# A nanobody against an Alicyclobacillus glutaredoxin family protein

The surface this nanobody covers is an exposed strand and its neighbouring loops, near the N-terminus of a glutaredoxin family protein from Alicyclobacillus. All structures here are models, and computation alone decides whether a change helps binding, harms it or makes no difference.

Target sequence: MSSNPRVVVYSSPTCSDCNAGKKFLTEHNIDYVDHDVSQQSEADALKKLTGKSIVPTFVINDKILYGFAASREEIEGLLLKSRS

Starting nanobody: QVQLQESGGGLEQAGDSLRLSCAASGLTSSDNRFGWFRQAPGKEREFVAYINIRYGSTYYTNSVKGRFTISRDNAKNTVYLQMNSLKPEDTAVYYCARRDAAGAVPYAENYDYWGQGTQVTVSS

Computed backbone of the complex, before any changes:
């Protein structure tokens, strides 16, 4: 894989699984765009994108993953195997 | 100490192109994360574009995607913003900024060094 994946996170600042996911990204030196769904426009955008109101929602190279703990193995596979 | 200086701003007409430069000094090998922000009169500073020069990754705010390109010249420690198809709503003071840590890209509070800004004015 020759390019870095794009990482977008829909999150809430009071969500512990969201904060764990953000910490994981930062510890692995991964930049990302954060959408804070405590803002109504961001919550509406998440619902339009996925049909759901789940946080955290990760969008990695157009793949949508729900929950950090629930999706951790797949997130690691998408982000860490391609970084060298 | 890190210092950033923007240049290249000016008065343009809608549809024109302009390239901004951000000359950086005092950098170390760990200085990889640079952004452009802009501030229109009466508005808050907003994110425009980001580059991580180590990985070559870029991010853009939606209103500039396909029109603006952030790039670098490592030999000159310079980050560029190529602005094509300019619109009157692009009128703002443009700021170059640097951040130390990885993380959420669009938030100005995560950037610790800022340039003085360069004015871009786009007339209809």
């Amino acid at each position: 894989m020759s390019s870095n994946p794009r990482v977008v996170v829909y999150s809430s600042p009071t969500c512990s699984d969201c904060n764990a996911g953000k910490k994981f990204l930062t510890e692995h030196n991964i930049d990302y765009v954060d959408h804070d769904v405590s803002q109504q426009s961001e919550a509406d955008a998440l619902k339009k994108l996925t049909g759901k109101s789940i946080v955290p929602t990760f969008v990695i190279n157009d793949k949508i993953l729900y929950g950090f703990a629930a999706s951790r193995e797949e997130i690691e596979g998408l982000l860490l195997k391609s970084r060298s | 100490q890190v210092q950033l200086q923007e240049s290249g701003g000016g008065l343009e007409q809608a549809g024109d192109s302009l390239r901004l430069s951000c000359a950086a000094s005092g950098l170390t090998s760990s200085d990889n994360r640079f952004g452009w922000f802009r501030q229109a009169p009466g508005k808050e500073r907003e994110f425009v574009a980001y580059i991580n020069i180590r990985y070559g990754s870029t991010y853009y705010t939606n209103s500039v995607k396909g029109r603006f390109t952030i790039s670098r010249d490592n030999a000159k420690n310079t980050v560029y913003l190529q602005m094509n198809s300019l619109k009157p709503e692009d009128t703002a003071v443009y700021y170059c900024a640097r951040r130390d840590a990885a993380g959420a890209v669009p938030y100005a509070e995560n950037y610790d060094y800022w340039g003085q800004g360069t004015q871009v004015t786009v007339s209809s």

Numbering runs sequentially along each chain, without an antibody scheme. Each candidate is compared with the parent sequence, the best design up to that point.

## CDR2 and CDR3 along the target strand

Q: Binder Y50, in CDR2, packs against target D31 and hydrogen-bonds to it. What does Y50->R do?

A: It is predicted to weaken binding, and the candidate has no reliable pose. Arginine might seem a natural partner for aspartate, but binder R33 already forms a salt bridge with target D31. A second positive charge may crowd that pair while giving up the ring's packing.

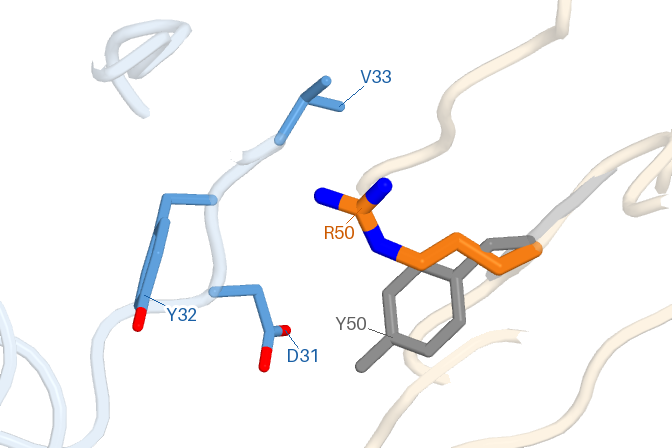
Y50->R is overlaid on the parent pose near target D31, Y32 and V33, with the old side chain gray, the new one orange and target residues blue. Only one of the repeated predictions is pictured each time, with dashes for its possible hydrogen bonds; the text counts only contacts that most of the models share.

Q: In CDR2, binder Y55 packs and hydrogen-bonds with target N4 and R83. Binder Y59 lies against target R6 and V33 and hydrogen-bonds to the backbone of V7 and D31. How do Y55->R and Y59->N fare together?

A: Weaker binding is predicted, with no dependable placement on the target. Arginine could be repelled by target R83, and asparagine is probably too short to span tyrosine's contacts, but the two effects cannot be separated.

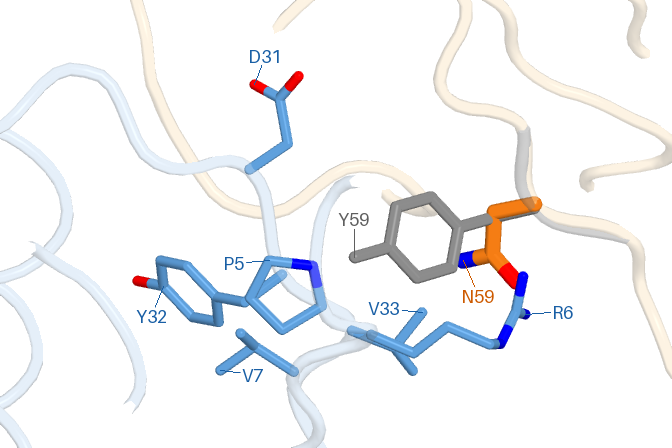
Y59->N is overlaid on the parent pose beside target R6, V7, D31 and V33.

Q: Binder Y107, in CDR3, rests on target D34 and hydrogen-bonds to both its side chain and its backbone. What follows from Y107->K?

A: The replacement is predicted to weaken binding. The pose is uncertain, so no salt bridge can be assumed. A flexible lysine probably cannot reproduce the way a rigid ring packs while holding its hydroxyl in place.

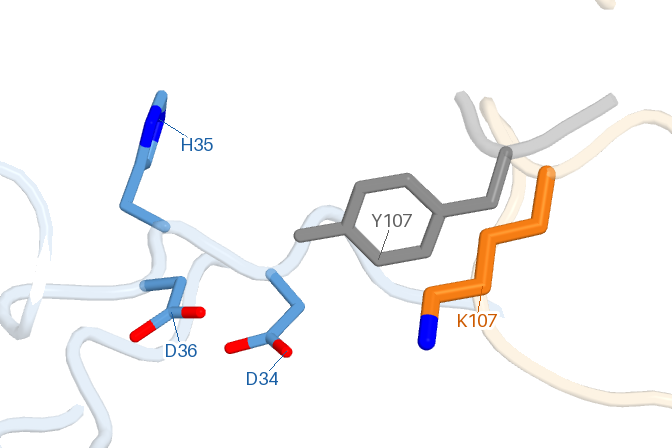
Y107->K is shown with target D34, H35 and D36.

Q: What about Y59->Q alone, replacing the binder tyrosine that spans target R6, V7, D31 and V33?

A: This too is expected to weaken binding, and no convincing pose emerges. Glutamine can form hydrogen bonds, but it likely lacks the reach and flat surface needed to engage both target segments at once.

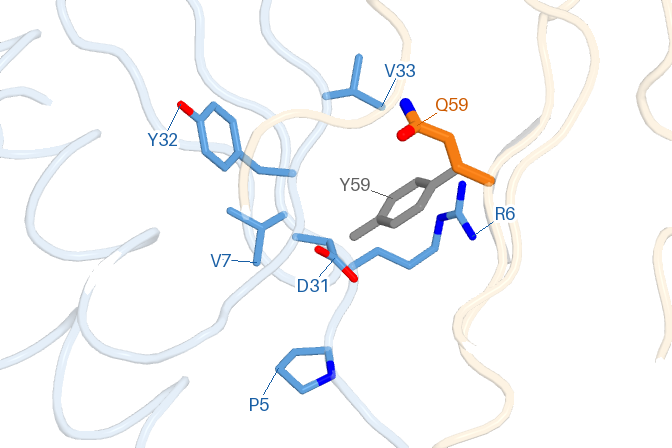
Y59->Q is overlaid on the parent pose among target R6, V7, D31 and V33.

Q: Binder N52, in CDR2, hydrogen-bonds to target D31. What is the effect of N52->Y?

A: Predicted binding weakens, and the model cannot place the candidate with confidence. Several binder side chains converge on target D31, so a large ring may not fit where the compact amide makes its bond.

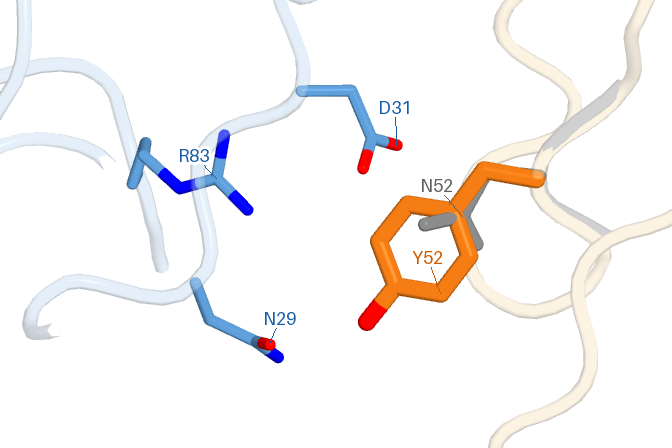
N52->Y is overlaid on the parent pose near target N29, D31 and R83.

Q: Binder Y50 contacts target D31, and binder Y55 contacts target N4 and R83. What happens with Y50->F and Y55->L together?

A: The pair is predicted to strengthen binding greatly, and this candidate becomes the parent sequence. Binder F50 still packs on target D31, without the hydrogen bond. Binder L55 keeps the backbone hydrogen bond to target N4 but loses contact with R83, while binder Y59 gains packing against target Y32.

Dropping a hydroxyl or trimming a ring may let CDR2 settle more comfortably. Neither replacement is tested alone, so neither can take the credit.

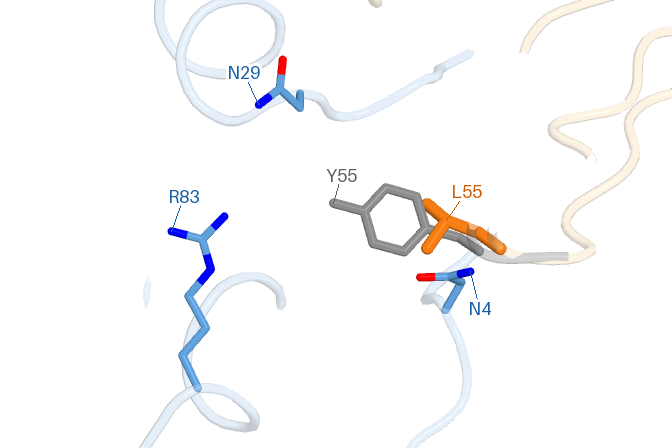
Y55->L is shown with target N4, N29 and R83.

Q: Binder Y59 now packs against target R6, D31, Y32 and V33, and retains its hydrogen bonds to the target backbone. How does Y59->D compare?

A: Binding is predicted to weaken sharply, with no trustworthy pose. Although target R6 offers a positive charge, aspartate removes the ring and brings a negative charge near target D31. Both changes plausibly hurt.

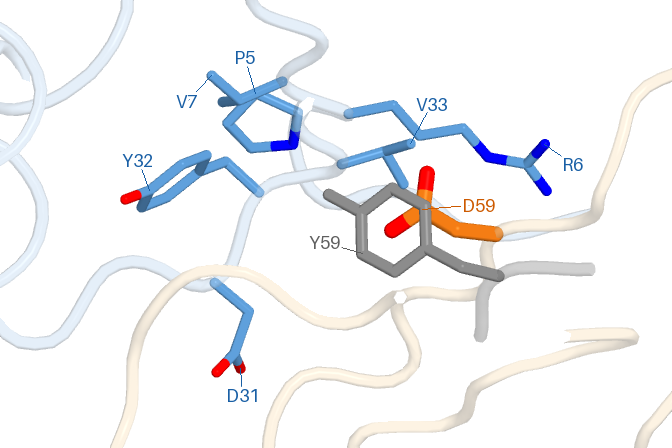
Y59->D is shown among target R6, V7, D31, Y32 and V33.

Q: In CDR3, binder G103 makes a backbone-to-backbone hydrogen bond with target Y32, and binder Y107 engages target D34. What comes of G103->L with Y107->E?

A: Together they are predicted to weaken binding severely, leaving the pose unresolved. Leucine may obstruct the close approach of the backbones, and glutamate may be repelled by target D34. Either could account for the loss.

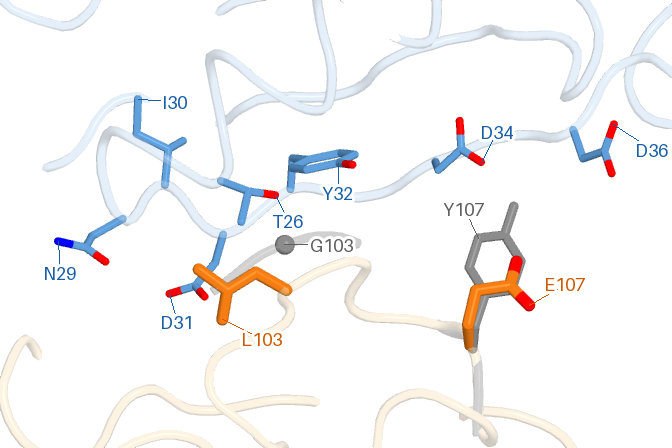
G103->L and Y107->E are overlaid on the parent pose near target I30, Y32, D34 and D36.

## The rim and the side chains behind it

Q: Binder S57, in CDR2, only grazes target N4 and D31. What does S57->L bring?

A: It is predicted to strengthen binding, so L57 joins F50 and L55 in the parent sequence. The leucine makes light contact with target N4, P5, R6 and D31. Its larger nonpolar surface may fill space beside the target's N-terminal loop, though such faint contacts only partly explain the gain.

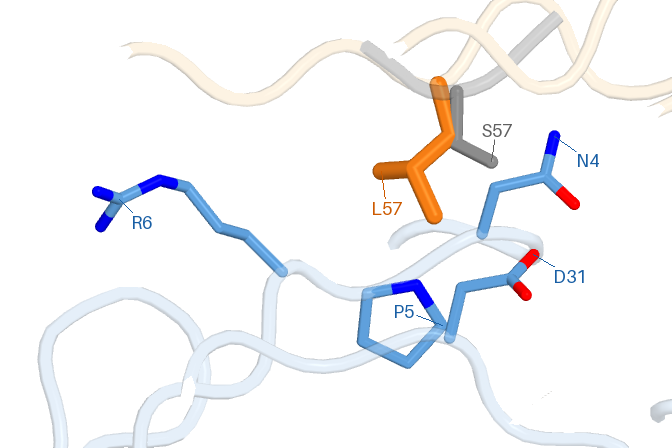
S57->L is shown with target N4, P5, R6 and D31.

Q: Binder R99, in CDR3, has no stable contact with the target. Does R99->K matter?

A: Predicted binding is essentially unchanged, and the parent sequence keeps arginine. Lysine makes no lasting contact either, and it preserves the charge, which probably explains the tolerance.

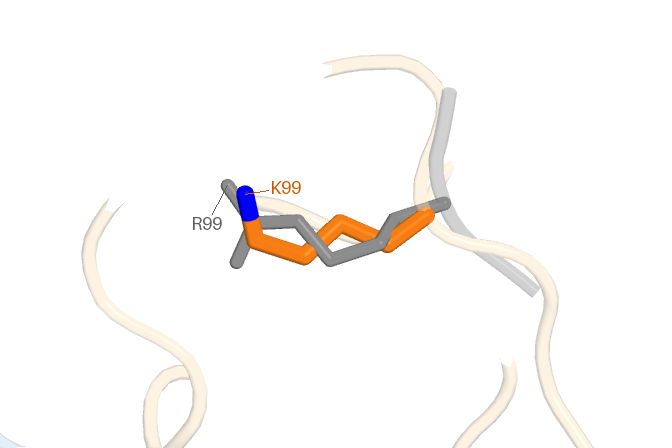
R99->K is shown with no target residue close enough to draw.

## Around target D31

Q: Binder F50 packs on target D31, while binder L55 packs on target N4 and hydrogen-bonds to it through the backbone. What is the result of F50->A with L55->S?

A: Much weaker binding is predicted, and the candidate finds no well-defined pose. Shrinking both side chains probably strips away packing surface, although the share of each is unknown.

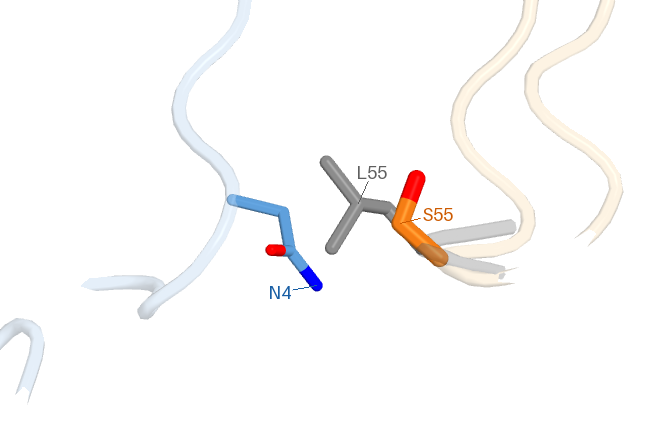
L55->S is overlaid on the parent pose beside target N4.

Q: Binder R33, in CDR1, packs against target D31 and forms a salt bridge with it. Binder Y59 spans target R6, V7 and D31 through V33. How do R33->P and Y59->H fare?

A: The combination is predicted to weaken binding heavily, with no reliable model of the complex. Proline cannot make the salt bridge and may distort the backbone, while histidine lacks tyrosine's reach. The pairing leaves open how histidine would do alone.

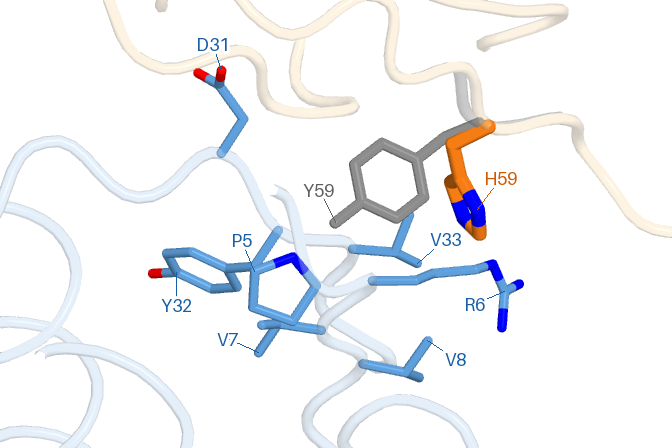
Y59->H is overlaid on the parent pose among target R6, V7, D31, Y32 and V33.

Q: With leucine now at binder position 57, Y59 keeps the same packing and hydrogen bonds to the target. What does Y59->D do in this setting?

A: Once more it is predicted to weaken binding greatly, and the pose is uncertain. The nearby leucine evidently cannot make up for the lost tyrosine.

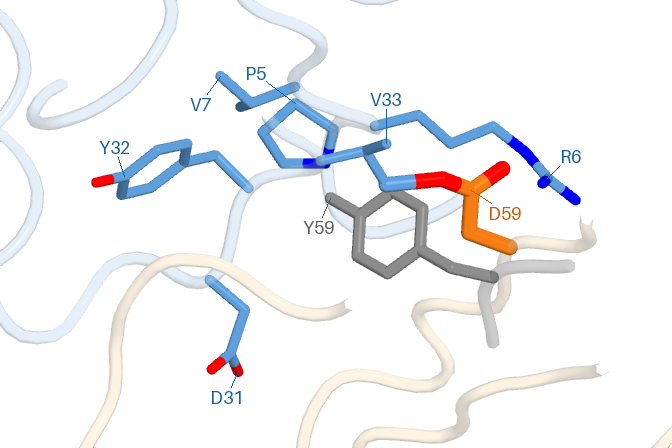
Y59->D is shown with target R6, V7, D31, Y32 and V33.

## Within the CDR3 loop

Q: Binder P106 only brushes target Y32, V33 and D34 in the parent sequence. What is the effect of P106->G?

A: Glycine is predicted to strengthen binding and is carried forward. It has no persistent target contact, so its own contacts do not explain the result. Removing proline's constraint may help the neighbouring binder residues V105 and Y107 lie against the target strand.

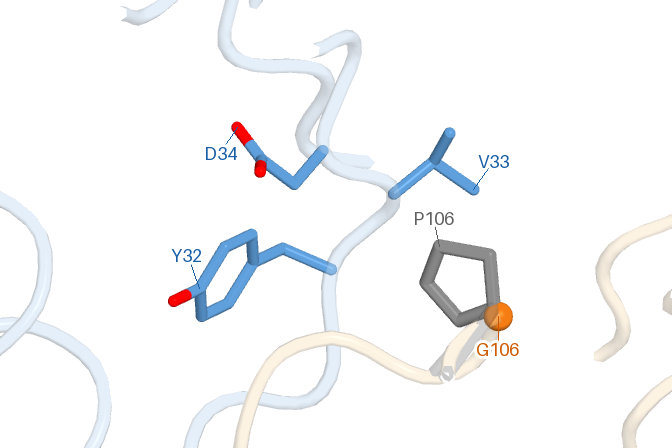
P106->G is shown beside target Y32, V33 and D34.

Q: Binder R99 still makes no sustained contact with the target. What does R99->K do alongside G106?

A: Predicted binding stays about level, so arginine remains. Lysine again fails to engage the target, suggesting that either basic residue serves here.

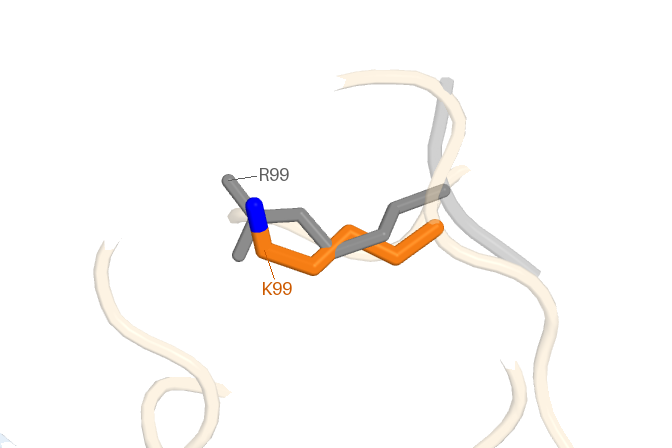
R99->K appears with no target residue near enough to draw.

Q: Binder D112, in CDR3, also lacks a regular target contact. What follows from D112->N?

A: The replacement is predicted to leave binding much as it is, and it is not adopted. Asparagine gains no steady contact, so this charge appears to matter little to the interface.

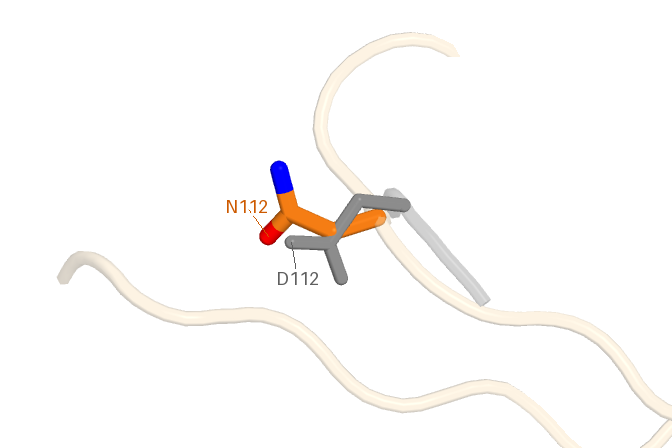
D112->N is shown with no target residue within drawing range.

## What this target wants from a binder

The best design carries Y50->F, Y55->L, S57->L and P106->G. It is predicted to bind far more strongly than the starting nanobody, and its interface is modelled with confidence.

Final nanobody: QVQLQESGGGLEQAGDSLRLSCAASGLTSSDNRFGWFRQAPGKEREFVAFINIRLGLTYYTNSVKGRFTISRDNAKNTVYLQMNSLKPEDTAVYYCARRDAAGAVGYAENYDYWGQGTQVTVSS

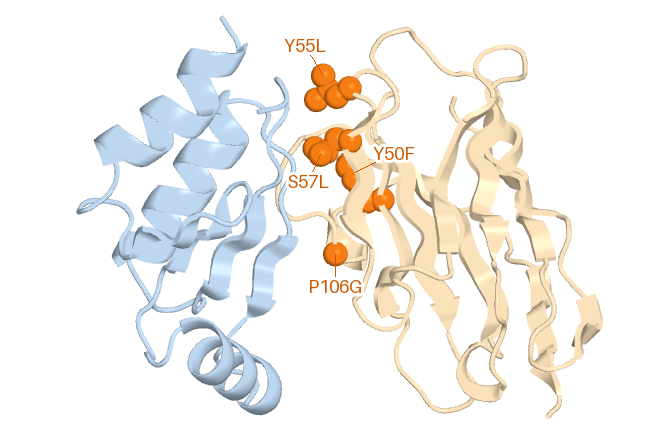
The whole final complex shows the target in pale blue, the binder in pale orange and the side chains that differ from the start as orange spheres.

The predictions favor surrounding target D31 with complementary binder side chains: R33 for a salt bridge, compact N52 for a hydrogen bond and aromatic F50 for packing. They also favor tyrosine at binder position 59, where it packs broadly and hydrogen-bonds to the backbone of target V7 and D31. Every candidate that replaces it fares worse.

Beside the target's N-terminal loop, nonpolar side chains are preferred, with binder L55 packing on target N4 and binder L57 on target R6 in the final model. Binder T58 adds hydrogen bonds to that arginine.

In CDR3, binder G103 and V105 pair their backbones with target Y32, and binder Y107 covers target D34. Glycine is favored over proline at binder position 106, while positions 99 and 112 tolerate the conservative replacements tried.

The predictions argue against trading interface aromatics for charged or small polar residues, even with an opposite charge nearby, and against bulk at binder position 52. Shrinking binder positions 50 and 55 together, to alanine and serine, is also disfavored.